Engineer: The target is the molybdopterin synthase sulfur carrier subunit from Gammaproteobacteria: MHQTIEITVHYFAKLRDLTNKEKESIEIAIESTPKDIYKQLNEMYGLPDNPNLKIAINDSFASWESELQDKDKLVFIPPVTGG

The starting nanobody, numbered sequentially like the target, is: QVQLVESGGGLVQPRGSLRLSCAASGFNEYILKMSWYRQAPGKEREMVSTIGGFFGSTNYSDSVKGRFTISRDNAKNTVYLHMNSLKPEDTAVYYCNAEFESGSPWGQGTQVTVSS

Here is the predicted structure of the unmutated complex.
């Protein structure tokens, strides 16, 4: 029975600092989006409310509303400032 | 200035092997993807292989699948193309491309010549 999927979230730059993690696996509901995931992570770690982040799923740019699939790799890409 | 420097090209016999390298420097952005393209005389530049910047996902054109392998060394910001079972049809100038949010610069190319 599949009620959930498992994805891996990768943290770069300030998000790595805020979570104190490079990555983590998260079990989420089927049909979840990066927007849903970021909301959950914000509750967990106190992330920025409206960041200028971009999204990549499996090394391809994606939208905040993209539907995630089992085993997807998700990264929130913060803007780079000086390195 | 972003610089992409290809190396490793040369003359090789059919069924031979070569390893191309592309070293990236001079950037202040995440590398989203690195790719090898090639262009034979009188033809359009075509994709050969790509590797993702975050997770290392690889893709290959049908013409090289099973014979070429792309890999990268994160510490050196360098991507490699391991070319095996080379054919005369692989003769081309091979170009490195790196995709950034701000643009997708190209290297100057390295010549690979496969002759009998």

Analyst: All structures and binding effects here come from computational prediction, not laboratory measurement.

Engineer: Round 1 is I31P, in the binder's CDR1. Is it a predicted improvement?

Analyst: The starting design has no reliable placement on the target, so I31 has no known partners. The prediction is a regression. The variant is also unplaced, so contacts cannot explain it.

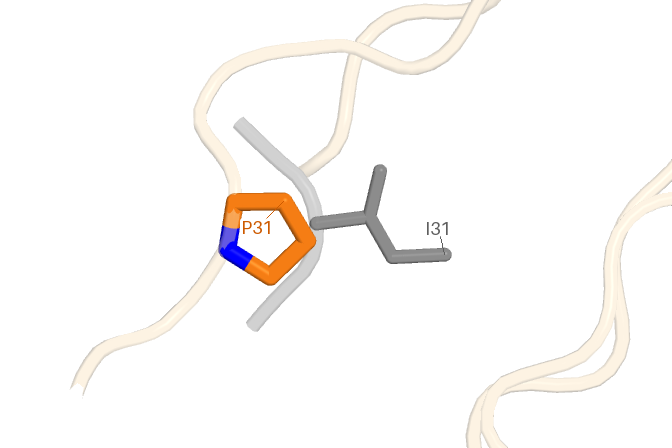
I31P, with no target residue near enough to draw; close-ups show old side chains gray, new ones orange and target residues blue. In every panel, a dashed line is a polar contact in that particular model; the discussion ignores those that don't recur across predictions.

Engineer: Round 2 is G52N+F55Y+S57K, at CDR2 positions with no established contacts. How does it change affinity?

Analyst: It probably lowers it, by the prediction. These more polar side chains bring no settled interface.

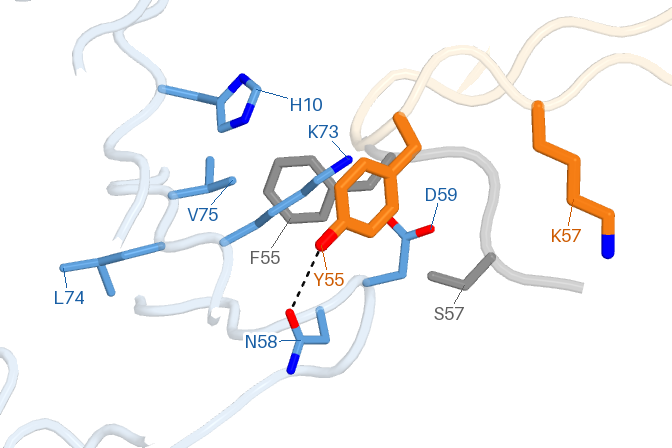
F55Y and S57K with target H10, N58, D59, K73, L74 and V75.

Engineer: Round 3, Y30W+F55H, swaps aromatic rings in CDR1 and CDR2, again without known partners. Evaluate its effect.

Analyst: Predicted affinity decreases. Docking stays uncertain, and the two changes cannot be separated.

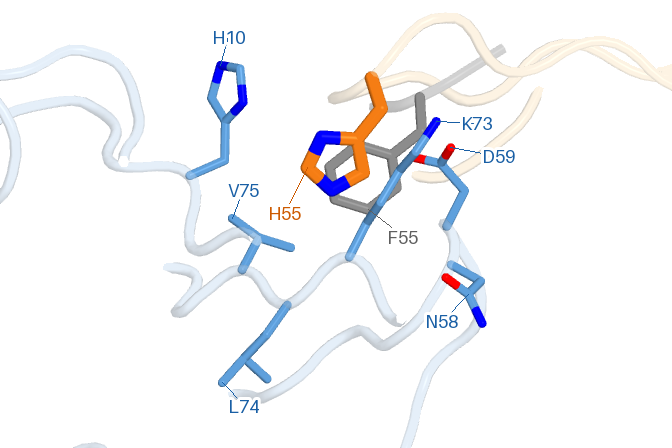
F55H with target H10, N58, D59, K73, L74 and V75.

Engineer: Round 4 is F54K+G56Y, in the still unplaced CDR2. Is this predicted to be the better binder?

Analyst: No, it is predicted worse. Trading a ring for a charge and adding another ring nearby yields no dependable contacts.

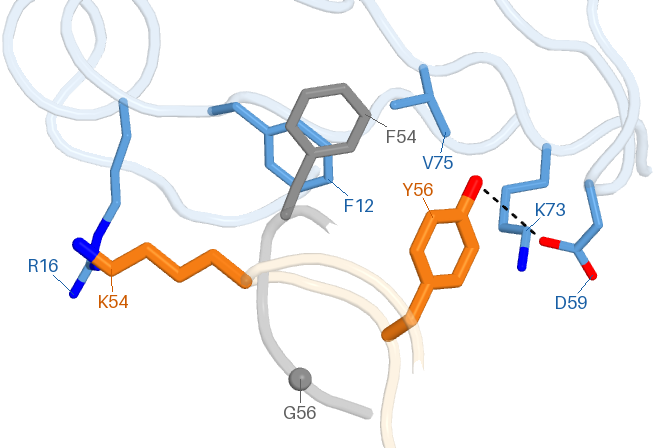
F54K and G56Y with target F12, R16, D59, K73 and V75, the old binder overlaid on the new pose.

Engineer: Round 5 is Y30N alone, with Y30's partners unknown. Does it strengthen, weaken or preserve binding?

Analyst: It weakens it, by the computed estimate. The tyrosine may offer useful surface that a small amide lacks, though no reliable structure shows this.

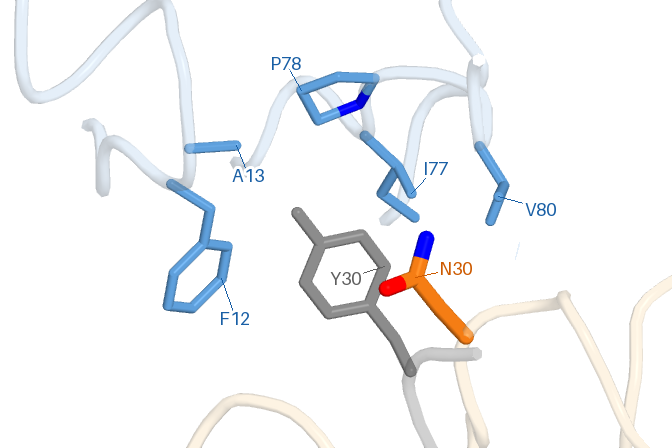
Y30N with target F12, A13, I77, P78 and V80.

Engineer: Round 6 is Y30L+G56N+S57K, none with defined contacts. Does it gain or lose affinity?

Analyst: It is predicted to lose affinity. The variant remains unplaced, leaving the cause open.

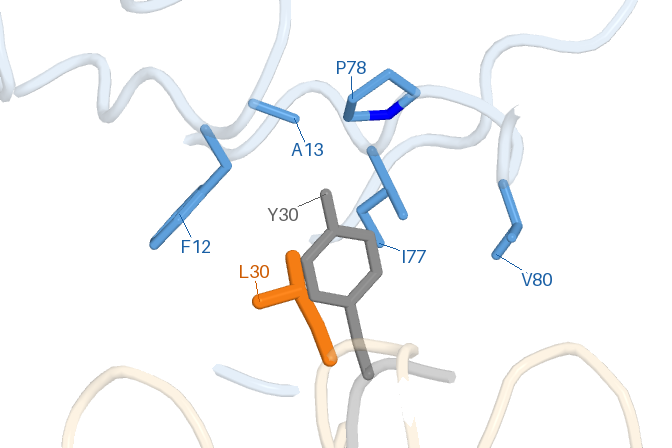
Y30L with target F12, A13, I77, P78 and V80.

Engineer: Round 7 is F55L+G56W+S57P, three consecutive CDR2 residues without assigned partners. Is that an improvement?

Analyst: No, a predicted regression. Losing glycine and adding proline could restrict the loop, but no trustworthy pose supports that. The starting design remains the parent sequence.

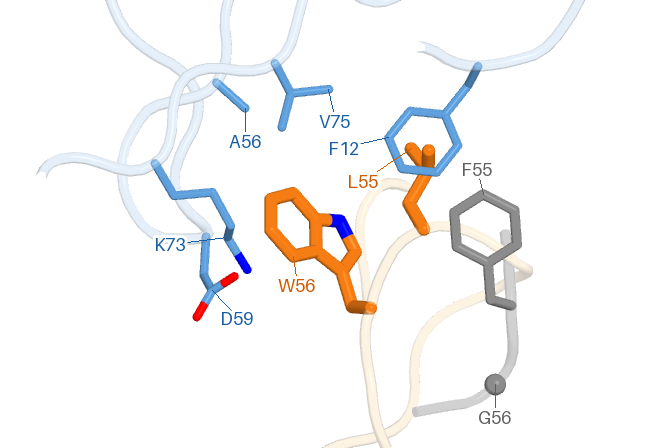
F55L and G56W with target F12, A56, D59, K73 and V75, the old binder overlaid on the new pose.

Engineer: Round 8 is E101F, in CDR3, where the glutamate has no known partner. What happens to affinity?

Analyst: The prediction raises it, and a defined complex appears. F101 lies against target K54 and F61. A phenyl ring can pack with both another ring and lysine's hydrocarbon stem, which probably anchors the binder better than a carboxylate that prefers water. This becomes the parent sequence.

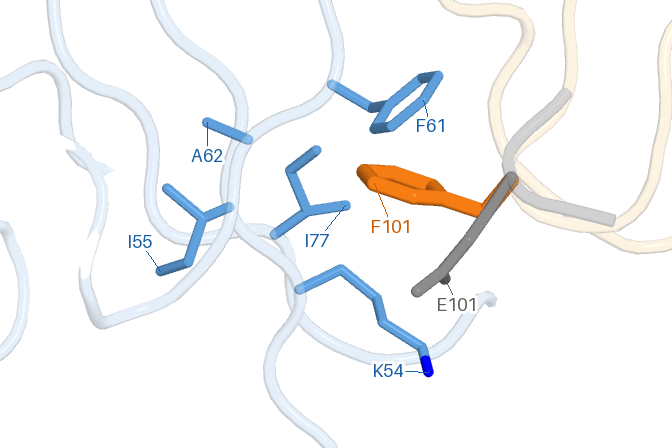
E101F with target K54, I55, F61, A62 and I77, the old binder overlaid on the new pose.

Engineer: Round 9 is Y30L+L32E+F54L. Binder Y30 rests on target I77 and V80, and binder L32 on target F61. Binder F54 meets target F12, V75 and I77, while its backbone hydrogen-bonds to target D59. What is the effect?

Analyst: Predicted affinity decreases sharply, and the defined complex is gone. Two rings give way to smaller side chains and a charge lands beside target F61; any of these could spoil the hydrophobic packing.

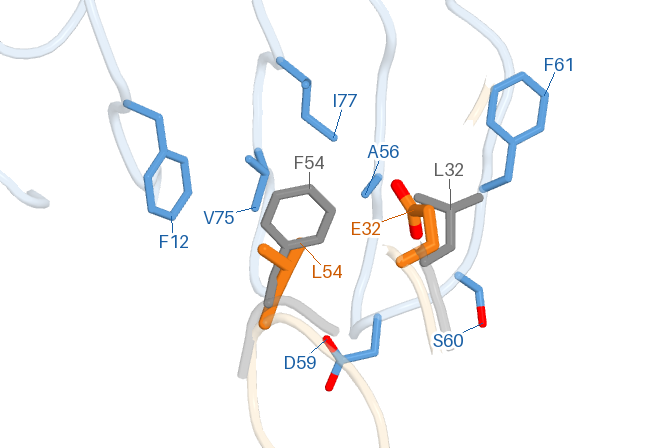
F54L and L32E with target F12, D59, F61, V75 and I77.

Engineer: Round 10 is F54K+F55Y+F101W. Binder F54 and F101 have the contacts just described. Binder F55 nestles among target H10, N58, D59, K73 and V75, with its own backbone bond to that aspartate. Is the variant better?

Analyst: No, it is predicted far worse, with no reliable docking. Lysine seems poorly suited to the greasy patch under binder F54, but the added hydroxyl or larger indole could also be responsible.

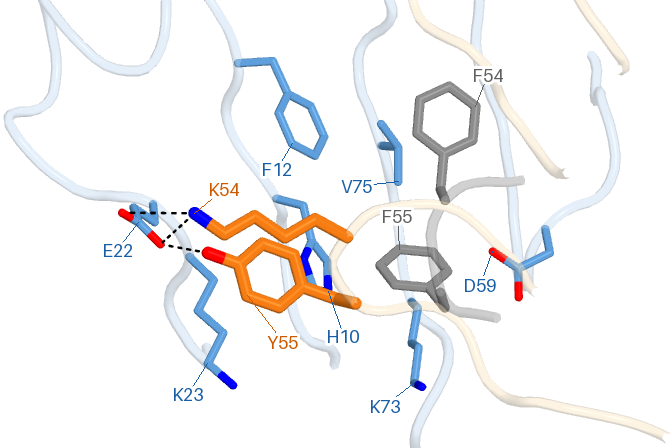
F55Y and F54K with target H10, F12, D59, K73 and V75.

Engineer: Round 11 is L32E+F55R+G56F. Binder L32 touches target F61, binder F55 occupies the site around target H10 and V75, and binder G56 hydrogen-bonds through its backbone to target D59. Your best estimate?

Analyst: Modelled binding weakens greatly, and the placement is lost. Two packing residues become charged, and a ring replacing glycine may distort the turn. None is tested separately.

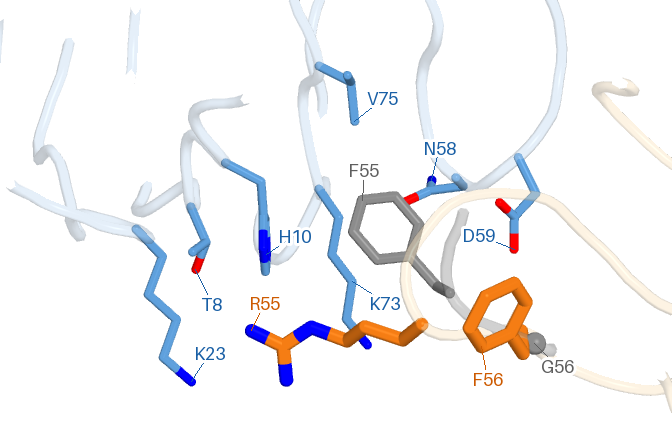
F55R and G56F with target H10, N58, D59, K73 and V75, the variant overlaid on the earlier pose.

Engineer: Round 12 is Y30N+G56L+F101S. Binder Y30 covers target I77 and V80, binder G56 bonds to target D59, and binder F101 covers target K54 and F61. Gain or loss?

Analyst: A large predicted loss, leaving no settled interface. Small polar residues probably cannot replace the surface those two rings bury, and leucine may strain the turn.

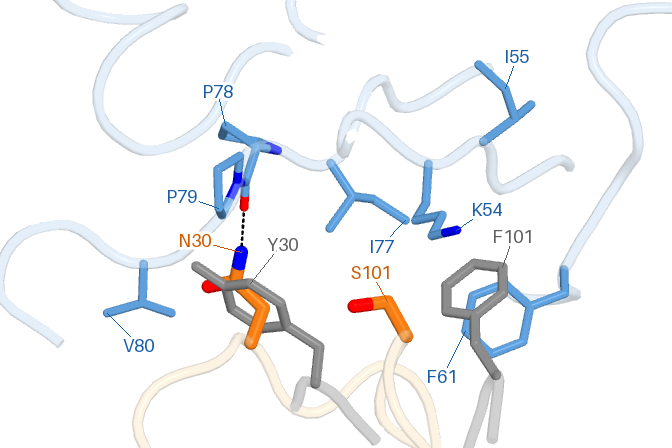
Y30N and F101S with target K54, F61, I77, P78 and V80.

Engineer: Round 13 is L32I+E99D+F101E. All three binder residues, L32 in CDR1 and the others in CDR3, touch target F61, and binder F101 also reaches target K54. Does binding improve?

Analyst: No, it regresses in the prediction, and docking becomes uncertain again. Undoing round 8 is the likeliest cause, though the two conservative changes may contribute. The E101F design stays the parent sequence.

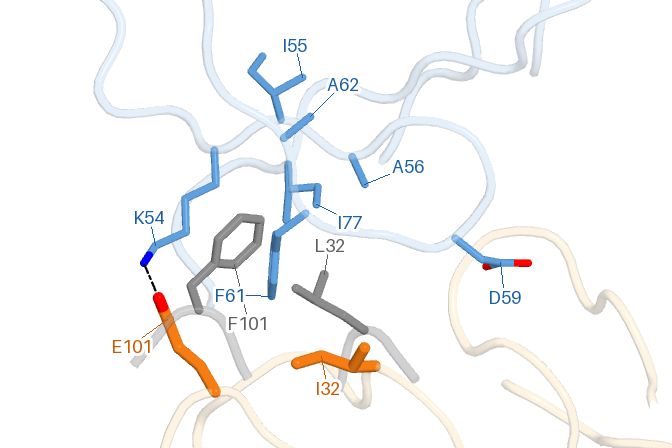
F101E and L32I with target K54, D59, F61 and I77.

Engineer: Round 14 is G52S+G53Y. Both CDR2 glycines only graze target D59. How does affinity change?

Analyst: It is predicted to rise. Binder S52 hydrogen-bonds to target D59, while Y53 finds no consistent partner. Binder F54, F55 and G56 lose their backbone bonds to that aspartate, and binder F55 gains contact with target L74. The loop apparently resettles with better packing, though neither change earns the credit alone. Both enter the parent sequence.

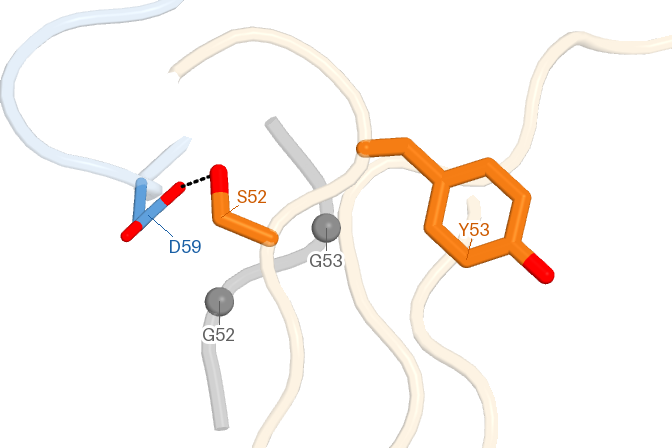
G52S and G53Y with target D59.

Engineer: Round 15 is S52K+F55L. Binder S52 bonds to target D59, and binder F55 contacts target H10, N58, D59, K73, L74 and V75. Evaluate this pair.

Analyst: Computed affinity decreases steeply, with no dependable pose. Lysine could pair with aspartate in principle, but may be too long here, and leucine may underfill the ring's site.

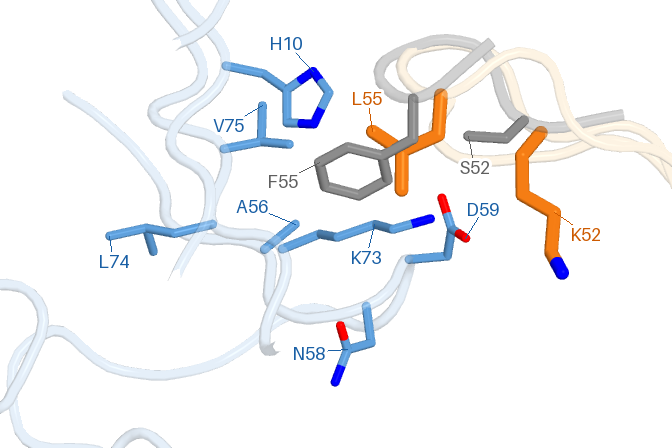
F55L and S52K with target H10, N58, D59, K73, L74 and V75.

Engineer: Round 16 is Y30L+S52K+S57V. Binder Y30 now packs with target F12, I77 and V80, binder S52 bonds to target D59, and binder S57 brushes target D59 and K73. Is it the better binder?

Analyst: No, it is predicted much worse and cannot be placed reliably. The recurring lysine suggests crowding at binder position 52, but losing the tyrosine ring or the S57 hydroxyl could matter too.

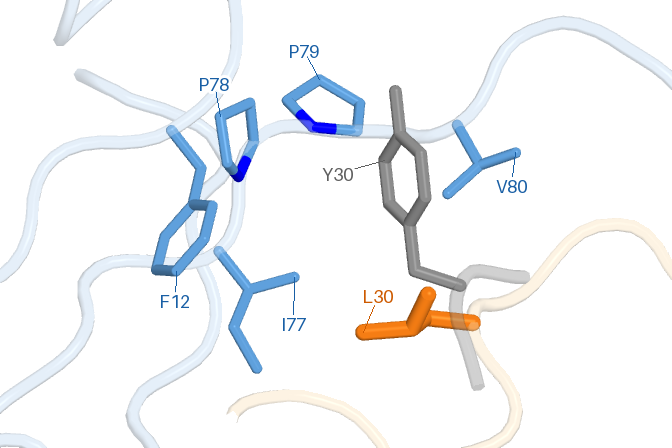
Y30L with target F12, I77, P78, P79 and V80.

Engineer: Round 17 is I31P+L32V+S52G. Binder I31 has no lasting contact, binder L32 lies on target D59, S60 and F61, and binder S52 bonds to target D59. Stronger, weaker or preserved?

Analyst: Stronger, by the computed estimate, so all three are kept. P31 has no lasting contact either, and V32 keeps leucine's partners. G52 only skims target D59, but binder S57 now hydrogen-bonds to it, so serine at 52 appears dispensable. Proline may stiffen CDR1, yet alone it was unfavorable in round 1, so any benefit would depend on context.

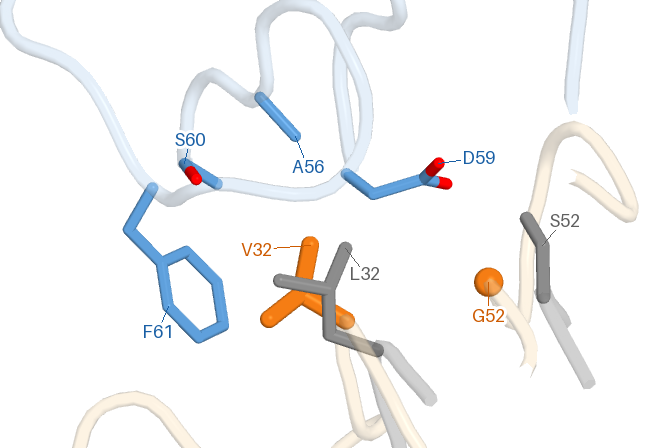
L32V and S52G with target A56, D59, S60 and F61.

Engineer: Which design is best overall?

Analyst: The one carrying I31P+L32V+G53Y+E101F. It is predicted to bind far better than the start, with a confidently modelled interface: QVQLVESGGGLVQPRGSLRLSCAASGFNEYPVKMSWYRQAPGKEREMVSTIGYFFGSTNYSDSVKGRFTISRDNAKNTVYLHMNSLKPEDTAVYYCNAEFFSGSPWGQGTQVTVSS

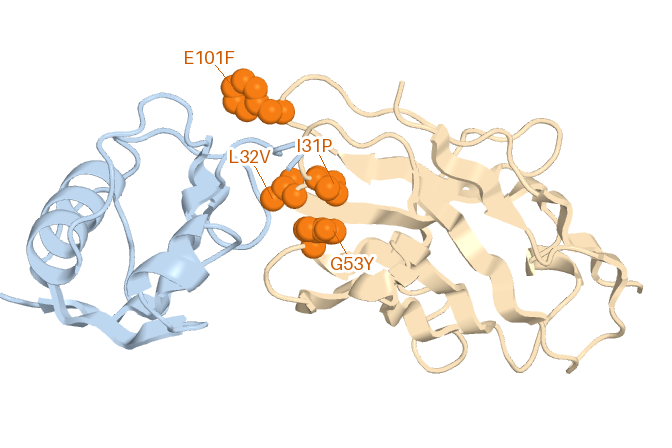
The final complex, target pale blue and binder pale orange, with side chains that differ from the start as orange spheres.

Engineer: What does this target want from a binder?

Analyst: The predictions favor aromatic rings spread over its exposed strands and neighboring loops. The clearest case is phenylalanine at binder position 101, against target K54 and F61, since that change helps on its own. Binder Y30 and F54 cover the hydrophobic patch of target F12, V75, I77 and V80, and binder Y53 ends up touching target F12 too. Binder F55 fills the adjoining site around target H10, K73 and L74.

They also favor a modest hydrophobic residue at binder position 32 beside target F61, a small one at 52, and a hydrogen-bond donor for target D59, here binder S57.

They disfavor charges at binder positions 32, 54, 55 and 101, lysine at 52, replacing G56, and swapping the rings at 30, 54, 55 or 101, even for other aromatics. Most of those warnings come from combined changes, so each is tentative.